# Fitting a minibinder along a strand of a Ruminococcus protein

A tyrosine stands out at this binding site, following three consecutive isoleucines on a β-strand whose backbone is open to pairing. It belongs to the target, a Ruminococcus protein annotated as an immunoglobulin, of which this may be a single domain.

Target sequence: MSDKLIRAERETIIIYNELDDAYIIDSSVQKHIRRFDKLGYECTDTQLYDDGTVCSKSYRVPVRAISFRNPEKRKVTEEQRQAARERFAKMRAEK

Starting minibinder, 64 residues: SSMIRIIVRVTDPEAEELADELMQRFMELLREGIESGDFEELLEAASYINYPDYKGIEVEVILE

Co-folded model of the target and the binder:
């Protein structure tokens, strides 16, 4: 029987402690793990399933090492942001 | 000490690409909040995710 996590058990947790100058990231979401590896984040722990495939990874990422700006913005993304702002504005005006 | 925790859960495989994009945005908003001392945009973004259009993703932001 496979020990692999079901979808409802997969998560990414990002922790920032104000005293640290780094994020602690734990992830069992495979796409997130691939992205963190592609970004070159320092992996501090790896947990494997019995078949040797990756179950989860932990990372320590200095705050200054994270790209602050994303130059690639999608029109869909901007439209989603605009819709949310308009929705909140309507709710505020109706009070 | 103060601690900030962001939890992104993916419960539907069709939502994985959107969840990856949201994770990146929340990290950027967290960075901006840390530098400015103002986390309102992070909290606003979290409330938007609870809107029905983001089925298959759960996001929790905890400020302690």
């Amino acid at each position: 029987m496979s020990d692999k996590l079901i979808r409802a058990e997969r998560e990414t947790i990002i922790i920032y402690n104000e005293l640290d100058d780094a994020y602690i990231i734990d992830s069992s979401v495979q796409k997130h793990i691939r992205r963190f590896d592609k970004l070159g984040y320092e992996c501090t722990d790896t947990q494997l399933y019995d078949d040797g495939t990756v179950c989860s990874k932990s990372y320590r990422v200095p705050v200054r090492a994270i790209s602050f700006r994303n130059p690639e913005k999608r029109k869909v993304t901007e439209e989603q942001r605009q819709a949310a702002r308009e929705r909140f504005a309507k709710m505020r005006a109706e009070k | 000490s103060s601690m900030i925790r962001i939890i992104v859960r993916v419960t539907d495989p069709e939502a994985e690409e959107l969840a990856d994009e949201l994770m990146q945005r929340f990290m950027e908003l967290l960075r901006e909040g840390i530098e400015s001392g103002d986390f309102e945009e992070l909290l606003e973004a979290a409330s938007y995710i609870n809107y029905p259009d983001y089925k298959g993703i759960e996001v929790e932001v905890i400020l302690e």

Nothing here rests on binding measurements; every structure and outcome is a prediction.

The binder's first strand pairs with the target's backbone from R10 to E18, passing that tyrosine, Y16. Its first helix lies against the target's basic K31 and R35 and nonpolar I14, Y16 and Y23. Each round edits the best design so far.

## Around the target's Y16 and Y23

Round 1 makes the edit I34F, which is predicted to be strongly deleterious. The binder's I34, late in the first helix, rests against the target's Y16, and with phenylalanine there the complex has no reliable modelled arrangement. The larger, rigid ring may not fit where isoleucine does.

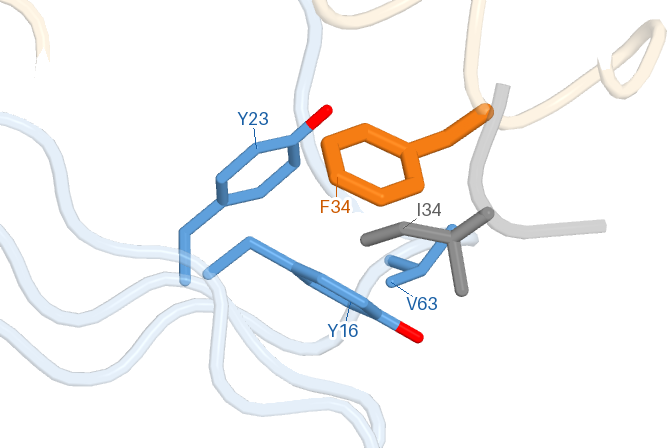
I34F is shown with the target's Y16, Y23 and V63, with the old side chain gray, the new one orange and target residues blue. Here and below, any dashes link polar atoms that lie close in one sampled model; the text goes by what most predictions agree on, which may be fewer bonds.

Round 2 combines I4E and A19R, giving a far poorer predicted binder. The binder's strand residue I4 shares a backbone hydrogen bond with the target's Y16 and leans on it, while A19, in the first helix, grazes the target's H32. The variant cannot be placed with confidence. Both edits put charge on nonpolar interface positions, and either could be responsible.

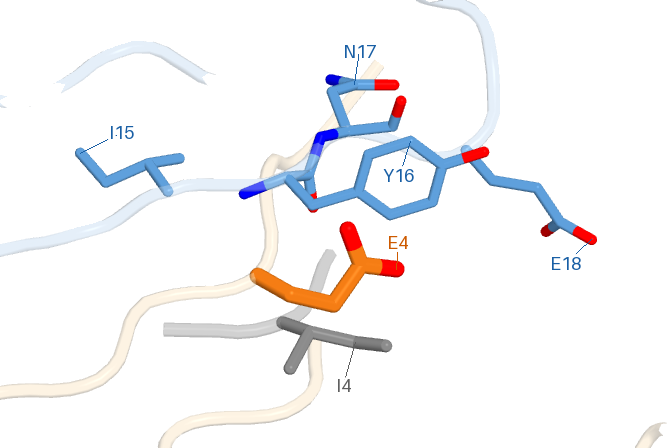
I4E is laid onto the earlier design's pose beside the target's I15, Y16, N17 and E18.

With R5M and L30F, the round 3 design is predicted to bind much more weakly. Beforehand, the binder's strand residue R5 touches the target's I13, and its helical L30 meets the target's Y23. Afterwards, no dependable binding geometry emerges. Crowding by the new ring is plausible, but cannot be separated from the loss of the arginine.

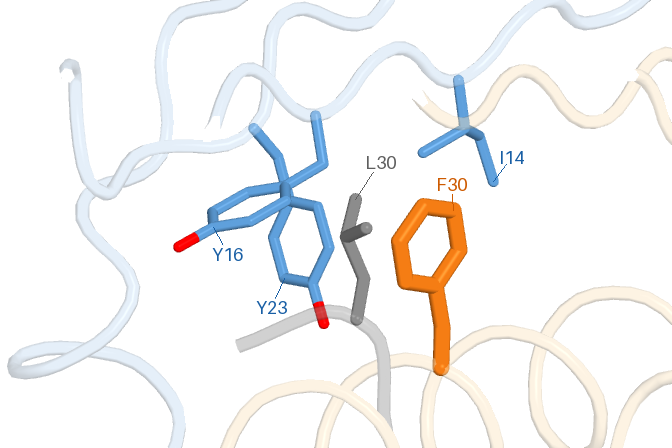
L30F appears with the target's I14, Y16 and Y23.

Round 4 brings F39Y and K55R, a pair predicted to be strongly beneficial. In the binder's second helix, F39 has no lasting target contact, whereas Y39 brushes the target's Y16. Loop position 55 makes no consistent contact either way. The binder shifts, losing its I4 packing against the target's Y16, its V10 backbone bond to the target's R10 and its R31 contact with the target's F68. These changes do not explain the gain. Both edits carry forward.

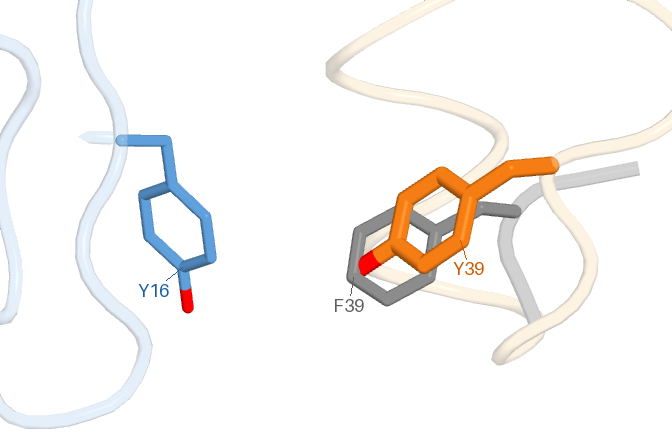
F39Y is drawn beside the target's Y16.

## Where strand and helix meet the target's I14 and H32

In round 5, V8F and E17D yield a design predicted to bind more tightly. Binder strand position 8 keeps its backbone bond with the target's T12, and the new ring reaches the target's H32. In the first helix, the shorter D17 preserves a salt bridge with the target's K31. The binder's V10 also regains its backbone bond, and its A19 and M27 gain contacts with the target's H32 and Y23, respectively. Fuller packing may be the reason, though neither edit is tested alone. Both are kept.

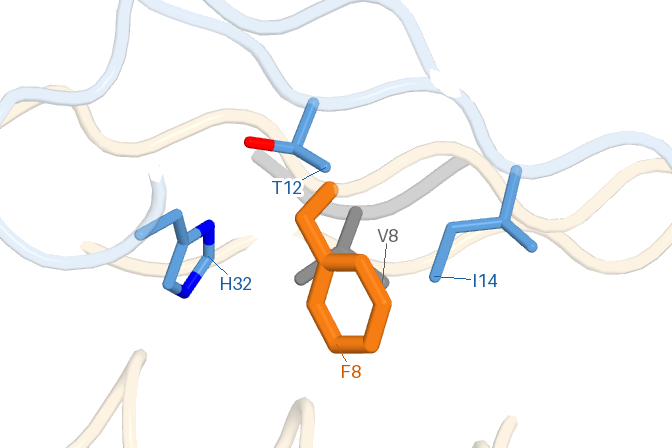
V8F is shown among the target's T12, I14 and H32.

Round 6 pairs M23Q with D53A, and the predicted effect is strongly deleterious. The binder's M23, midway along the first helix, nestles against the target's H32, R35 and F36; glutamine retains H32 and F36 but loses R35. The loop edit removes a faint contact with the target's K95. A polar amide may be costly among aromatic side chains, although this round cannot apportion the loss.

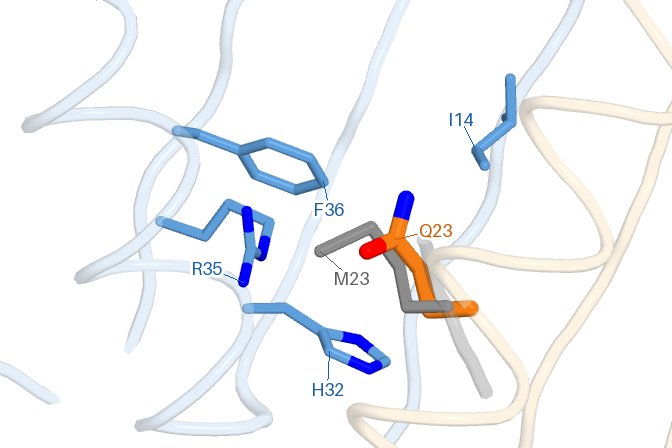
M23Q appears with the target's I14, H32, R35 and F36.

F8N and V10Y, in round 7, make a far poorer predicted binder. In the best design so far, these binder residues pair with the backbone of the target's T12 and R10 and lie against its H32 and V29. The variant has no trustworthy placement. Asparagine is polar and a poor strand former, while tyrosine is much bulkier than valine, so either might disrupt the pairing.

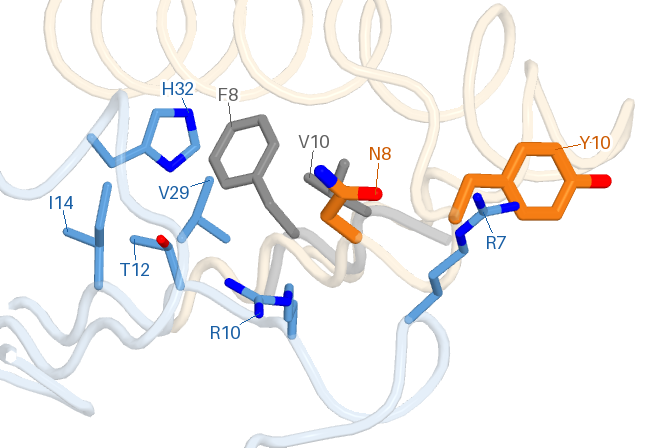
F8N and V10Y are laid onto the earlier design's pose near the target's R7, R10, T12, I14, V29 and H32.

Round 8 tests L30I alone, and the design is predicted to bind much more weakly. Both side chains touch the target's Y23, but the binder's neighboring M27 now loses that contact, even as its D17 and D20 gain contacts with the target's K31 and H32. Isoleucine branches closer to the backbone than leucine and suits helices less well, so shape probably matters here beyond hydrophobicity.

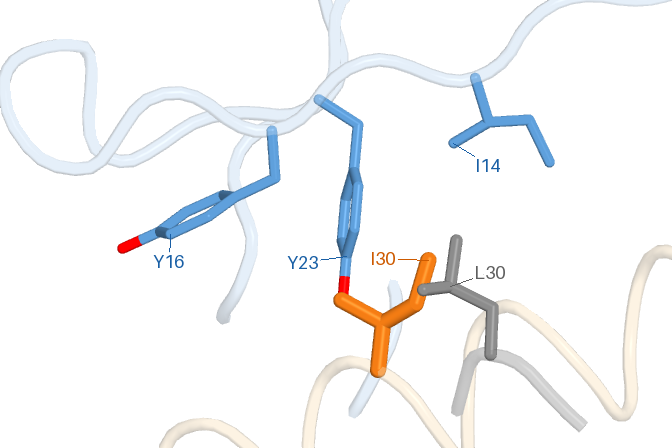
L30I is drawn with the target's I14, Y16 and Y23.

The round 9 edit, I6M, is predicted to be beneficial. This binder strand position keeps its backbone bond with the target's I14 and now also presses against that residue, as does the binder's M23. Methionine's longer, flexible chain seems to fill nonpolar space that isoleucine leaves open. I6M joins the best design so far.

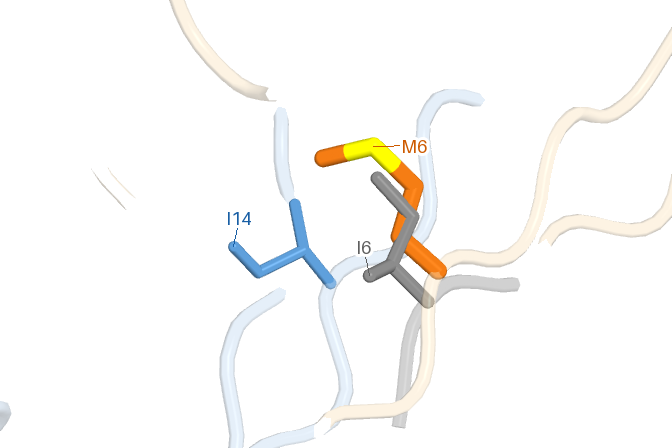
I6M is shown next to the target's I14.

## Along the target's R7, E11 and I13

Round 10 introduces I7Y, which is predicted to be neutral. Either side chain at this binder strand position lies on the target's I13. The binder moves, gaining a hydrogen bond from D20 to the target's H32, while its L22 and R25 leave the target's F88 and R25 draws away from the target's like-charged R87. Gains and losses may cancel, and I7 stays.

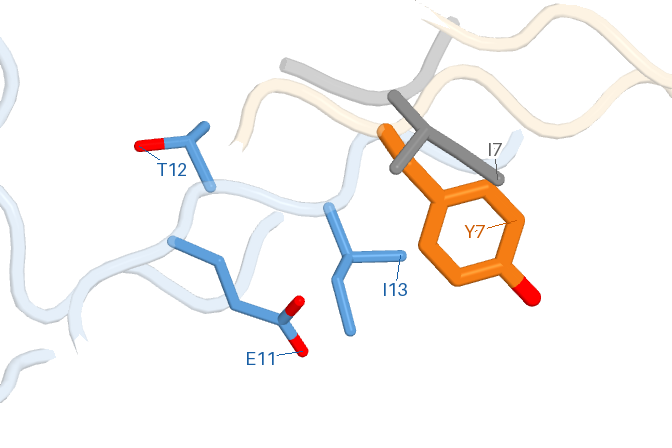
I7Y appears alongside the target's E11, T12 and I13.

P13E, in round 11, gives a far poorer predicted binder. The proline, near the start of the binder's first helix, contacts the target's R7; glutamate keeps that contact and adds a salt bridge. Despite further gains elsewhere, the binder's A19 loses its hydrogen bond to the target's H32, and its L22 and F26 leave the target's F88. Proline's rigidity may position the helix in a way that outweighs a charge pair.

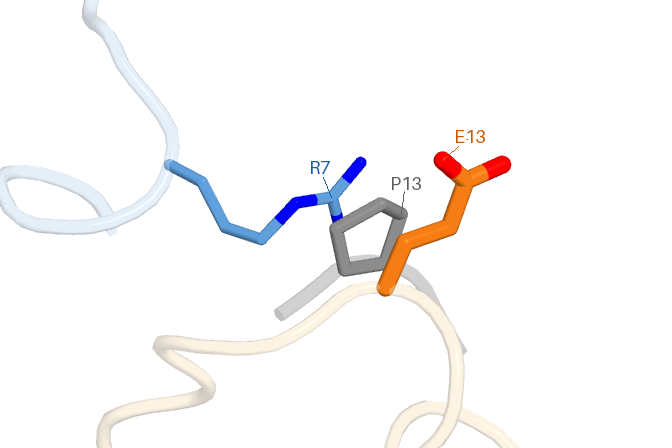
P13E is shown with the target's R7, the old binder laid onto the new pose.

Round 12 makes I7V and D38E, and the result is predicted to bind more weakly. Valine touches the target's E11 as well as I13, while binder loop position 38 loses a glancing contact with the target's R74. As the binder repositions, its E16 gains a salt bridge with the target's R7, but its V10 releases the target's R10 and V29. Loosening that end of the strand may account for the decline.

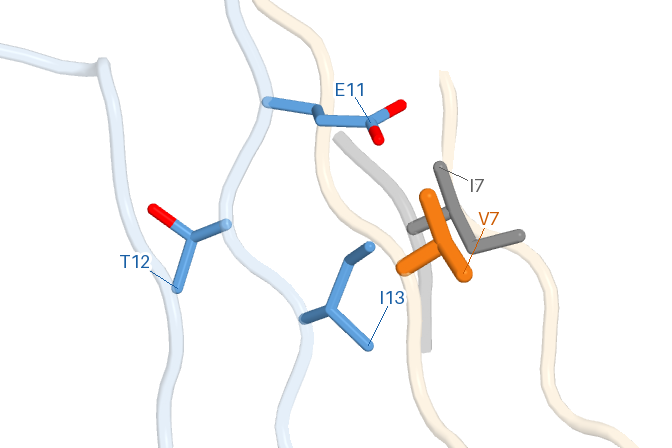
I7V is drawn beside the target's E11, T12 and I13.

## The binder's helices and loops

In round 13, M27F with E41A is predicted to be strongly deleterious. The ring in the binder's first helix touches the target's I14 and Y23, as methionine does, but alanine in the second helix gives up glutamate's contacts with the target's V76 and R81. The binder shifts, again losing its V10 contacts. Added bulk, the loss of an acid beside an arginine, or both could be the cause.

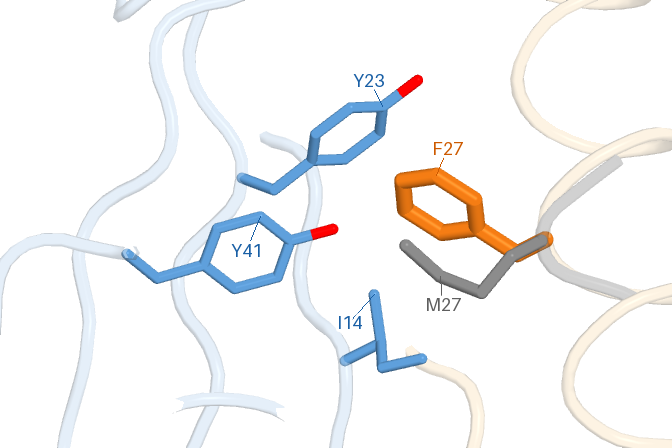
M27F appears among the target's I14, Y23 and Y41.

Round 14 combines A45E and Y48E to give a poorer predicted binder. Both original residues, in the binder's second helix, sit against the target's F88. E45 still does, but E48 trades that contact and a backbone hydrogen bond to the target's R92 for a salt bridge with the same arginine. Two carboxylates are probably worse neighbors for a phenyl ring than alanine and tyrosine.

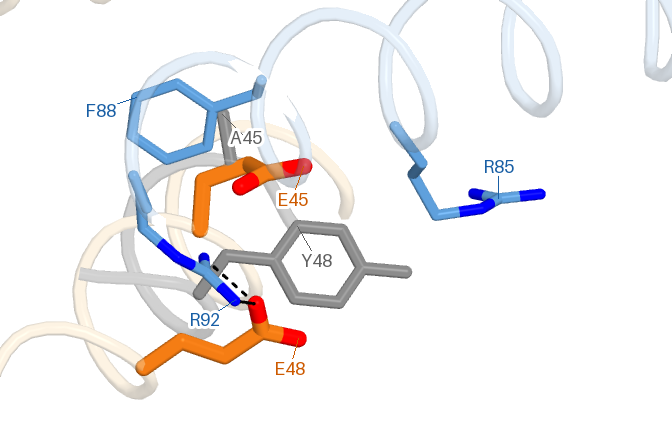
Y48E and A45E are shown with the target's R85, F88 and R92.

D12E and D53G, the edits of round 15, are predicted to be neutral. These binder loop positions go from no persistent contact to skimming the target's R7 and R92, respectively, and neither edit is kept. Tolerance for losing D53 hints that M23Q is the costlier edit in round 6.

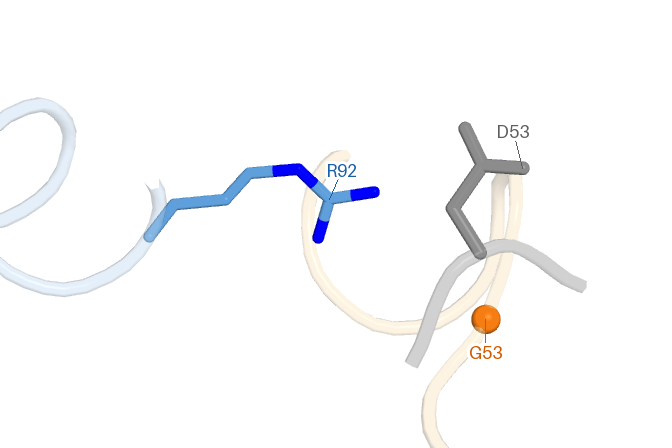
D53G is drawn near the target's R92.

Round 16 pairs D12E with E28R, leaving predicted binding about the same. Neither the loop position nor the first-helix position engages the target steadily, before or after. The binder shifts with the same exchange of contacts as in round 10, again perhaps an even trade. Neither edit carries forward.

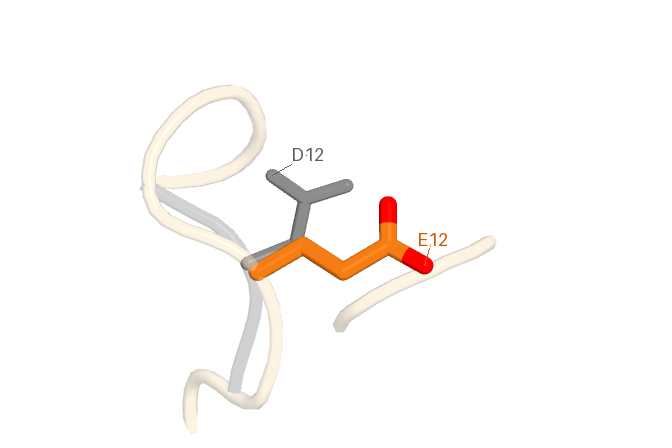
D12E is shown with the old binder laid onto the new pose and no target residue close enough to draw.

## The whole interface

The best design overall comes from round 9 and carries I6M, V8F, E17D, F39Y and K55R. It is a far better predicted binder than the starting design, with a confidently modelled interface.

Final sequence: SSMIRMIFRVTDPEAEDLADELMQRFMELLREGIESGDYEELLEAASYINYPDYRGIEVEVILE

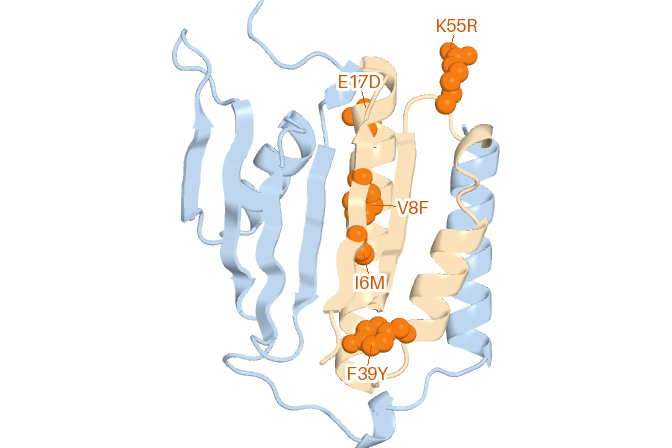
The final complex shows the target in pale blue and the binder in pale orange, with side chains that differ from the start as orange spheres.

The predictions favor a binder strand paired along the target's R10 to E18, with nonpolar side chains at binder positions 4, 6, 8 and 10. Methionine at 6, against the target's I14, has the clearest individual support, while position 7 accepts isoleucine or tyrosine.

In the binder's first helix, they favor proline at 13, acids at 17 and 20 facing the target's K31 and R35, and a nonpolar face of M23, M27, L30 and I34 over the target's F36, I14, Y23 and Y16. Binder Y39 and R55 are supported only as a pair. In the second helix, E40, E41 and E44 meet the target's R81 and R85, while the binder's A45 and Y48 help enclose the target's F88.

The predictions disfavor phenylalanine at binder position 34, isoleucine at 30 and glutamate at 13. Less certainly, since the edits come in pairs, they discourage rings at 10, 27 and 30, polar replacements at 4, 8 and 23, and salt bridges gained at the expense of packing around the target's F88.